Mutations in a helical minibinder against GrpE

The starting design was a 64-residue minibinder, modelled as two helices joined by a loop and lying along a largely helical surface of protein GrpE from an Acidobacteriota bacterium.

Target sequence: MHLENISPSEDNSNLTPQTDPETSELEALRASEKELREQYIRLAADFKNYQNRVTKDIQLSIELSEKKILLEALQSLDSLDRCLATSYQEVPALQQDISLIHKQLTDSLKRLGLEPMKIQVGDPFDASHAEALTTVQQSDLADNTIFTVFEKGYWLRGQLLRPARVVVNRHQDTTPPDPLTPSI

Starting binder sequence: MSEEQEKRLKELSAILAQLIALEDDLEALLPKTPDNEEAKEAIEEALKSIKEFKSLIKEVMENI

The predicted pose of the binder on its target:
Amino acid sequence: MHLENISPSEDNSNLTPQTDPETSELEALRASEKELREQYIRLAADFKNYQNRVTKDIQLSIELSEKKILLEALQSLDSLDRCLATSYQEVPALQQDISLIHKQLTDSLKRLGLEPMKIQVGDPFDASHAEALTTVQQSDLADNTIFTVFEKGYWLRGQLLRPARVVVNRHQDTTPPDPLTPSI
Amino acid sequence: MSEEQEKRLKELSAILAQLIALEDDLEALLPKTPDNEEAKEAIEEALKSIKEFKSLIKEVMENI
Repeated sequence: MHLENISPSEDNSNLTPQTDPETSELEALRASEKELREQYIRLAADFKNYQNRVTKDIQLSIELSEKKILLEALQSLDSLDRCLATSYQEVPALQQDISLIHKQLTDSLKRLGLEPMKIQVGDPFDASHAEALTTVQQSDLADNTIFTVFEKGYWLRGQLLRPARVVVNRHQDTTPPDPLTPSI
Repeated sequence: MSEEQEKRLKELSAILAQLIALEDDLEALLPKTPDNEEAKEAIEEALKSIKEFKSLIKEVMENI
């Protein structure tokens, strides 16, 4: 009884090169399938490249947004710095409360990679990360050193976010160094 | 929303919560100011700066 036929109702037995109409149609369908498969592979690759480009564009937008956020945060830190420079002799505990608020904000922003520059009064002036707003002439202080820090400079993950703005002590008021000018 | 976007939202949300707490602390300091107008103005300036920073954080979070 009954064996199911092993014969050619299975698709593969029709692959002979004997050019009958059914074999020719099968070859055309296989060629079309191959072409569609190649188009799908190309489309999948194109879509992957598009996804990679969109991902990079989003990352750049995030980085710009982060810089904008941190520059706004610097306005708040600068305001708190000014609060800390103000005298509170009538309310001595107020200085400590403001200092704690300043520390908490600084610590929060440090997690985003914000770091203050380590620039102090008396340090040599370095134009690579500081701007001289003006100069003073005090002969009892070292030449070309920082007299005061007007605005703190900041790094973002090791790169310059904002230069420090300082007042520089210079013994001689010459706009550019002039090699013809005697240094006296 | 991507994993990187979720992480960024989480970080910004934590900063916003901190700014709200800092604003409250600064506002609590205003009644403690003496008859020193310079001190009062300094604290009010800090409050203004923090409110602007909060507004920026919220705006960025809404656009993620």

All structures and binding outcomes here were computed, not measured. The binder's first helix set Ile15, Leu22, Leu26 and Leu29 against a hydrophobic strip that included target Leu112, Leu105, Ile101 and Leu94. On its second helix, Phe53, Leu56 and Val60 gathered around target Ile69, while Glu45 formed a salt bridge with target Arg82. Each candidate was made from and compared with the reference, meaning the best design up to that point.

1. L22Y+L29F gave a large predicted loss. In the binder's first helix, Leu22 had rested against target Ile101, Gln104 and Leu105, and Leu29 against target Leu94 and Asp97. The candidate could not be placed reliably on the target. The aromatic rings may have been too bulky, but their effects could not be separated.

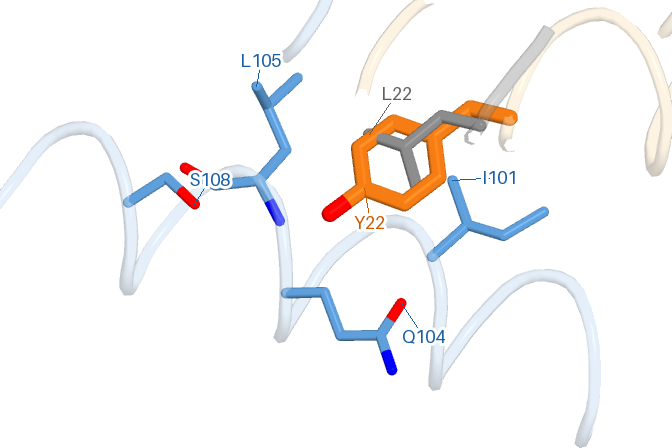
L22Y is shown with the old side chain in gray, the new one in orange, and target Ile101, Gln104, Leu105 and Ser108 in blue. Throughout, dashed lines are the polar contacts of just the one model drawn; the text goes by what most predictions agree on, which may be fewer bonds.

2. E45Y+L56G, in the second helix, also brought a large predicted loss, and the binder's position became uncertain. Tyrosine lacks the charge that had paired with target Arg82. Glycine tends to destabilize helices and has no side chain to cover target Lys68, Ile69 and Glu72, so either mutation could have been responsible.

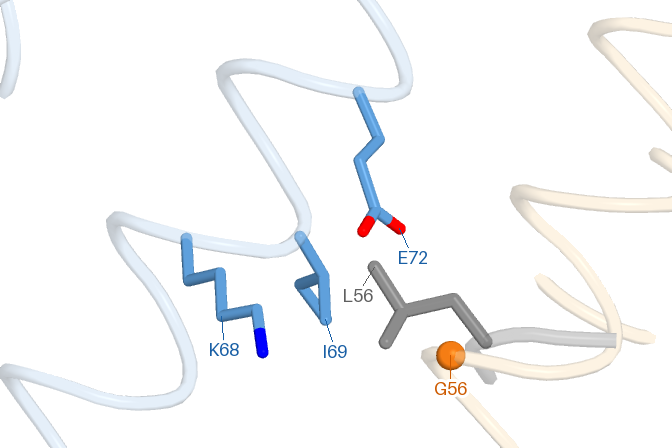
L56G is shown beside target Lys68, Ile69 and Glu72.

3. L29H alone caused a large predicted loss. No dependable complex emerged, suggesting that a polar ring was a poor substitute for the leucine that had lain against target Leu94 and Asp97.

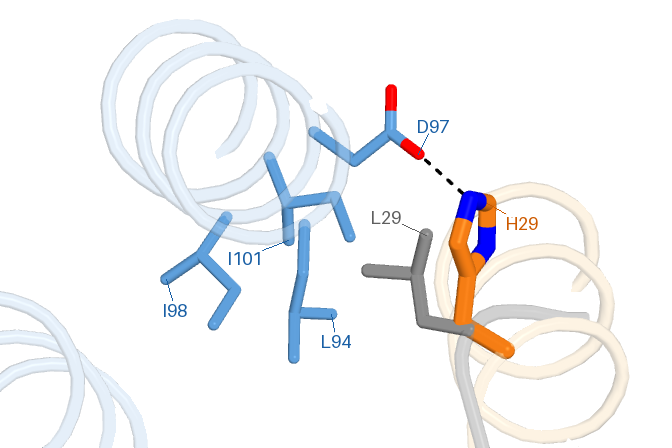
L29H is shown with target Leu94, Asp97, Ile98 and Ile101.

4. With E52R, the result was a predicted loss. Binder Glu52, in the second helix, had sat near the like charge of target Glu72, so arginine might have offered attraction. Instead the binding arrangement became uncertain, and the contacts did not explain why.

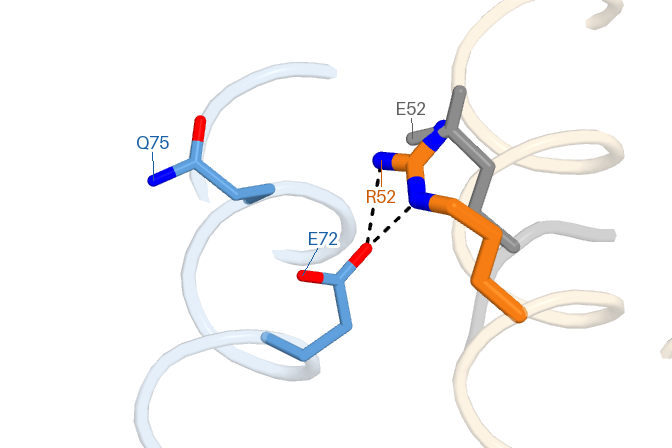
E52R is shown near target Glu72 and Gln75.

5. L22S+A28E produced a large predicted gain and became the reference. Binder Ser22 only grazed target Ile101, and position 28, also in the first helix, had no consistent target contact before or after. Binder Ile15 gained contact with target Leu109, and binder Gln18 with target Leu105 and Ser108, although hydrogen bonds to target Ser79 and Ser87 disappeared. The smaller side chain may have let the helix settle differently, but this candidate did not isolate either mutation.

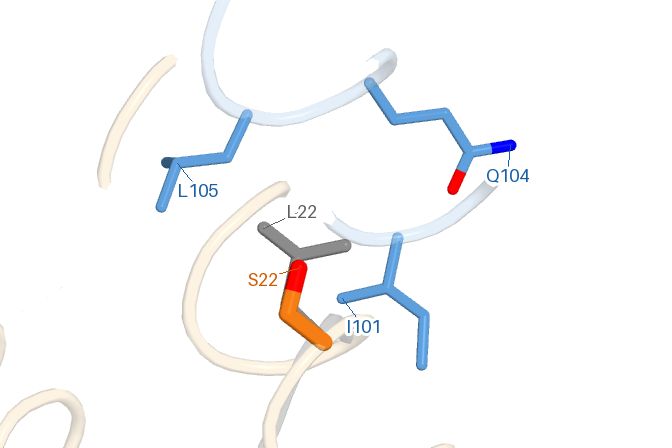
L22S is shown with target Ile101, Gln104 and Leu105.

6. A14S left predicted binding essentially unchanged and was not kept. In the first helix, serine formed a hydrogen bond to target Arg111, which alanine had only brushed. That bond may have done little more than replace bonds to water.

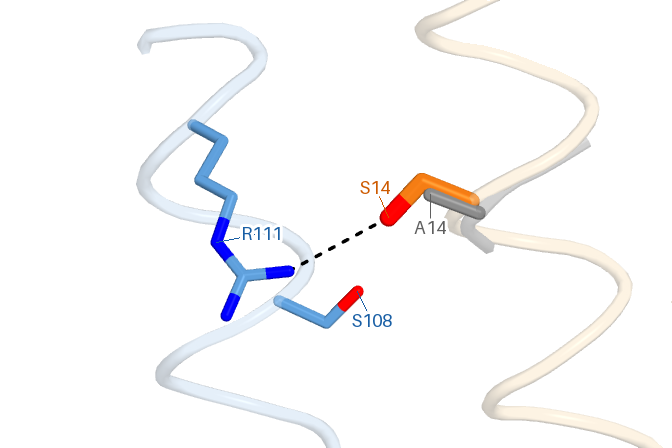
A14S is shown beside target Ser108 and Arg111.

7. S22Q+E38Q led to a large predicted loss. Binder Gln22 hydrogen-bonded to the backbone of target Ile101, but binder Ile15 and Gln18 lost their recently gained contacts. In the second helix, Gln38 kept only a marginal contact with target Thr86. Renewed bulk at position 22 plausibly displaced the first helix, though E38Q may have contributed.

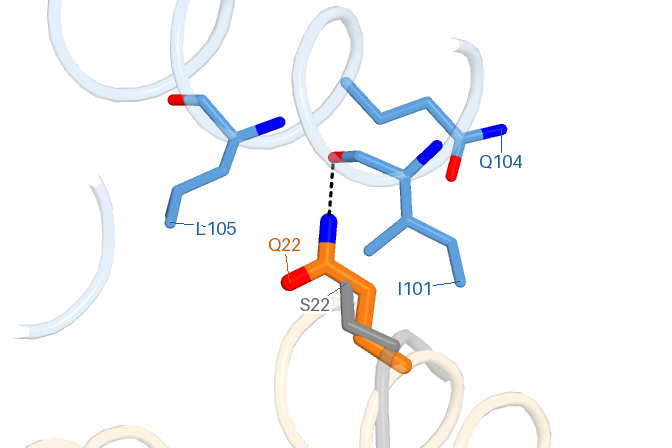
S22Q is shown with target Ile101, Gln104 and Leu105.

8. A large predicted loss followed E45A+V60M, both in the second helix. Alanine removed the salt bridge to target Arg82, while methionine reached target Glu66 as well as Ile69. Contacts shifted elsewhere, and binder Arg8 lost its hydrogen bond to target Ser65. The missing charge, the longer side chain or both could have been costly.

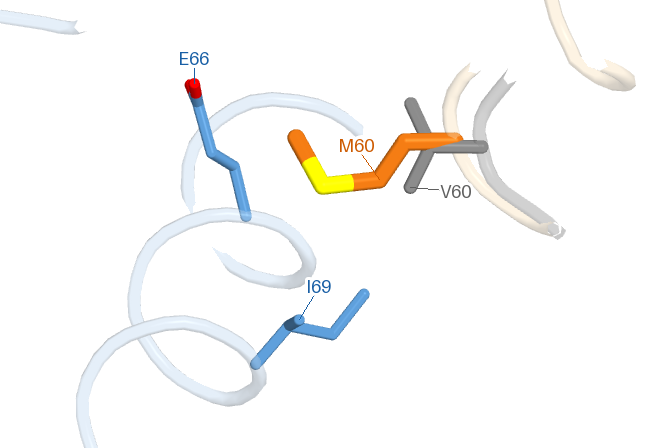
V60M is shown with target Glu66 and Ile69, with the old binder superimposed on the new pose.

9. I15K resulted in a large predicted loss. Binder Ile15 had nestled against target Leu109 and Leu112, and with lysine there no reliable placement was found. The likely cause was the cost of burying a charge between the first helix and this hydrophobic patch.

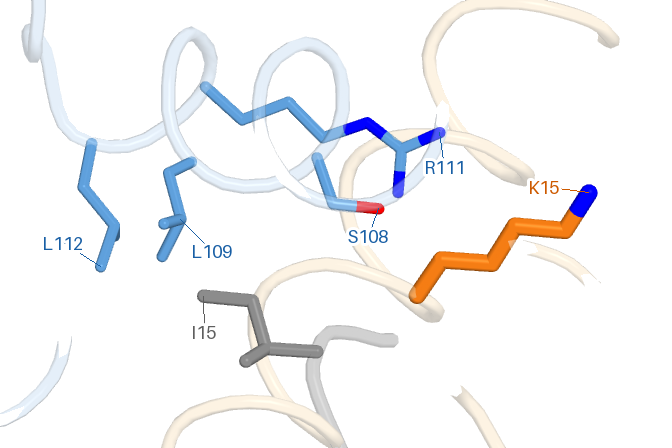
I15K is shown with target Ser108, Leu109, Arg111 and Leu112, with the candidate superimposed on the earlier design's pose.

10. For Q18E, the predicted loss was large. Binder Gln18 had lain against target Gln104, Leu105 and Ser108, whereas glutamate formed a hydrogen bond to target Ser108 and a salt bridge with target Arg111. Its first-helix neighbours Ile15 and Leu19 lost contact with target Leu109 and Leu105, respectively. The new polar bonds apparently failed to repay the lost hydrophobic packing.

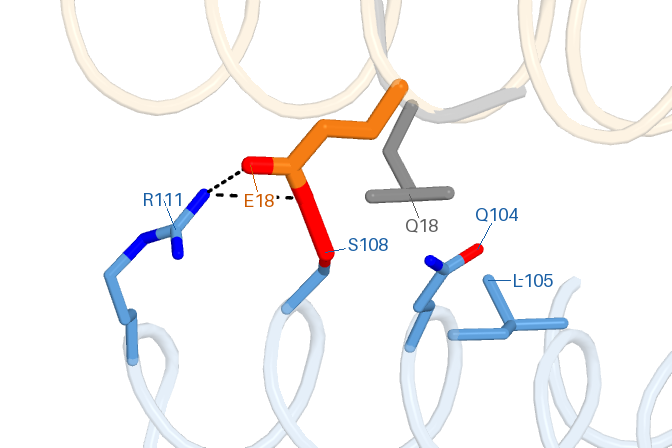
Q18E is shown among target Gln104, Leu105, Ser108 and Arg111.

11. P34Q+E52S registered a predicted loss. The binder's loop gave up the contact between Pro34 and target Val91, while binder Ser52 replaced a like-charge pairing with a hydrogen bond to target Glu72. Losing proline's packing or rigidity may have outweighed that bond, but neither mutation was tested alone.

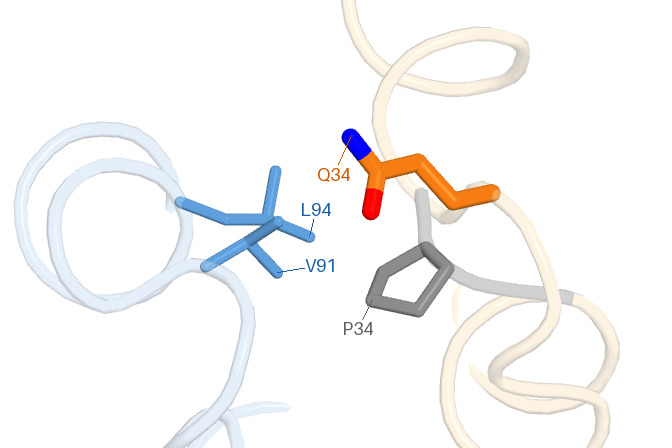
P34Q is shown near target Val91 and Leu94.

12. L56F yielded a predicted gain and was carried into the reference. In the preceding reference, binder Leu56 had contacted target Glu72, while phenylalanine also reached target Ile69. The larger ring probably improved the second helix's coverage of this hydrophobic site.

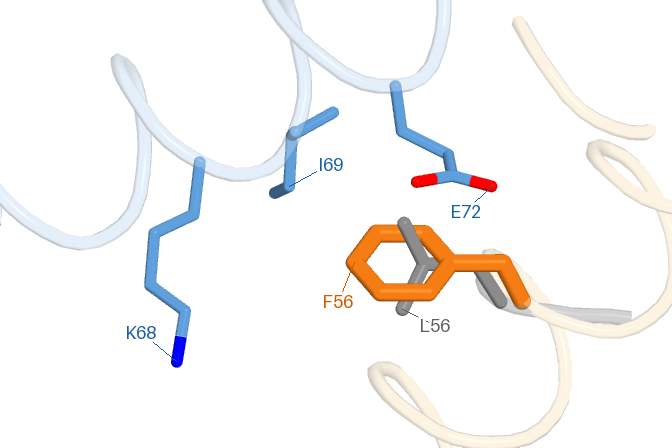
L56F is shown with target Lys68, Ile69 and Glu72.

13. D25L+A42L made no appreciable difference to predicted binding, so the reference stood. Binder Leu25 met target Ile101 as aspartate had, and binder position 42 switched from target Cys83 to Arg82. Binder Gln18 gained a hydrogen bond to target Gln104, but binder Leu26 lost target Leu80. These exchanges may have offset one another.

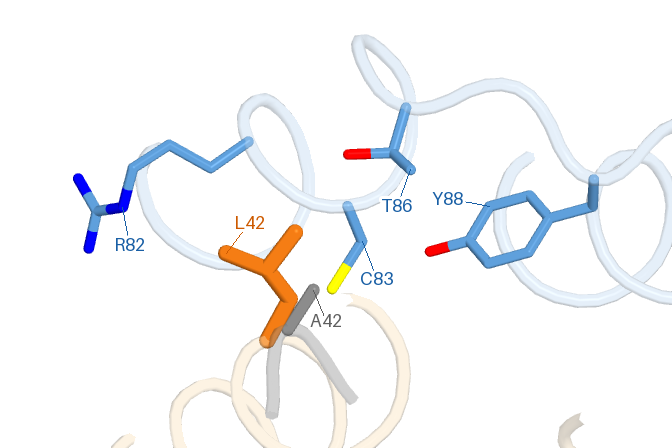
A42L is shown with target Arg82, Cys83, Thr86 and Tyr88.

14. S22L+S49D came out as a predicted loss. Restored binder Leu22 again met target Ile101, Gln104 and Leu105, while binder Ile15 and Gln18 lost packing, much as with glutamine at position 22. In the second helix, Asp49 gave up serine's hydrogen bonds to the backbone of target Gln75 and Ser76 and bonded to target Ser79. Either change could have mattered on this evidence alone.

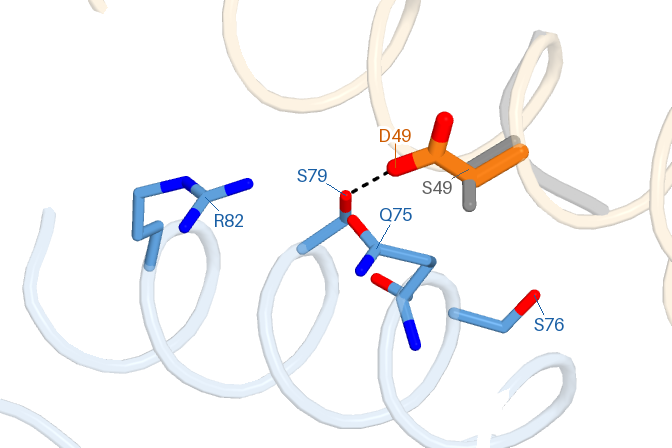
S49D is shown with target Gln75, Ser76, Ser79 and Arg82.

15. L26M was neutral in the prediction and was not retained. Methionine preserved the first helix's contacts with target Leu80 and Ile101, suggesting that this site accepted either hydrophobic side chain.

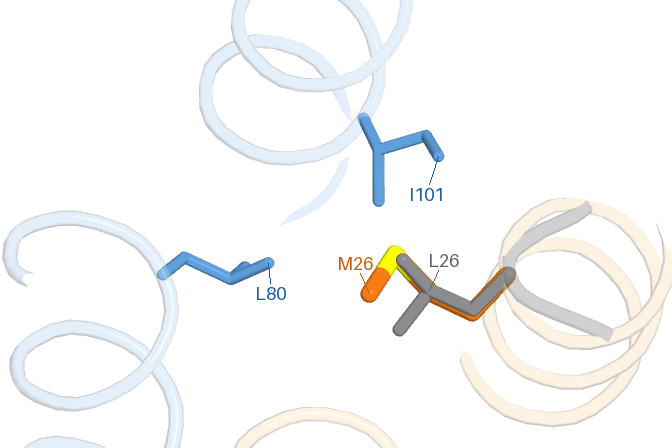
L26M is shown beside target Leu80 and Ile101.

16. S49D by itself left predicted binding about level, and the reference was kept. Binder Asp49 made the same contacts as in candidate 14, but the first helix retained its packing. This pointed to S22L as the source of that earlier loss and supported a preference for a small residue at position 22.

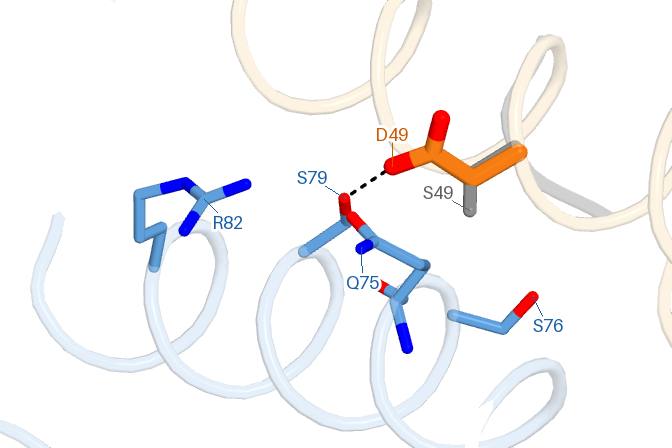
S49D is shown alongside target Gln75, Ser76, Ser79 and Arg82.

17. P34M+E38D gave neither a predicted gain nor a loss and was set aside. Binder Met34 and Asp38 only skimmed target Val91 and Thr86, respectively. In the binder's loop, Thr33 lost target Leu94, while Asn36 gained a possibly compensating hydrogen bond to the backbone of target Ser87. Proline thus appeared dispensable here, which weakened rigidity as an explanation for candidate 11.

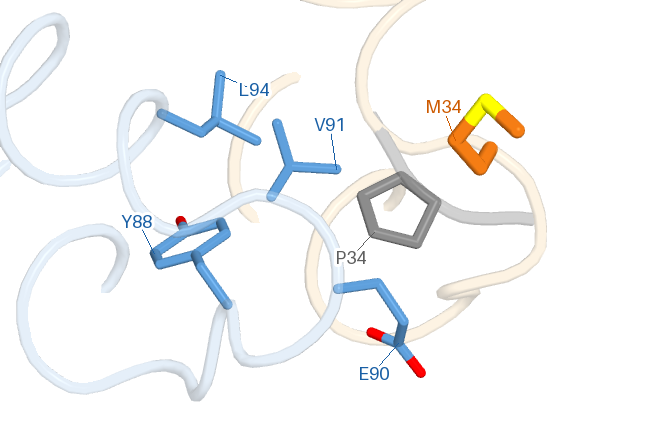
P34M is shown with target Tyr88, Glu90, Val91 and Leu94.

The best design overall was candidate 12, which carried L22S+A28E+L56F. It had a confidently modelled interface and showed a large predicted gain over the start.

Final binder sequence: MSEEQEKRLKELSAILAQLIASEDDLEELLPKTPDNEEAKEAIEEALKSIKEFKSFIKEVMENI

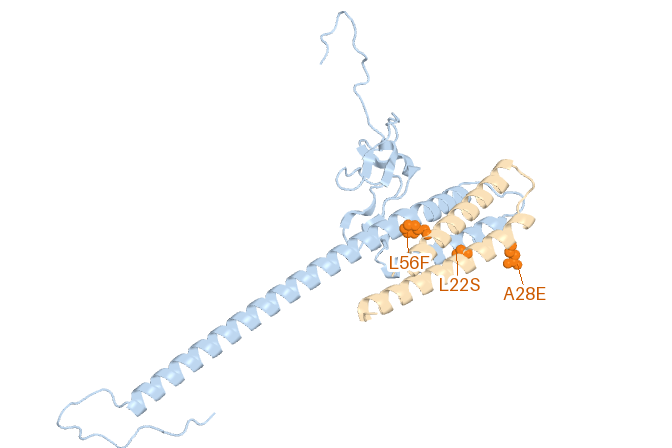
The final complex is shown with the target in pale blue, the binder in pale orange and the side chains that differ from the start as orange spheres.

The predictions favored hydrophobic coverage of GrpE by both binder helices. On the first, this meant Ile15 against target Leu109 and Leu112, Leu19 against target Leu105, leucine or methionine at position 26 against target Leu80 and Ile101, and Leu29 against target Leu94. Between these, the preferred residues were neutral glutamine at position 18 and a small serine at position 22. On the second helix, Phe53, Phe56 and Val60 surrounded target Ile69, with phenylalanine favored over leucine at position 56. Binder Glu45 paired with target Arg82, although its value was never isolated, and binder position 49 accepted serine or aspartate.

The predictions disfavored lysine at binder position 15, glutamate at 18, histidine at 29 and arginine at 52, as well as every candidate that enlarged residue 22. They gave little reward for added hydrogen bonds or salt bridges, particularly where hydrophobic packing was lost in exchange.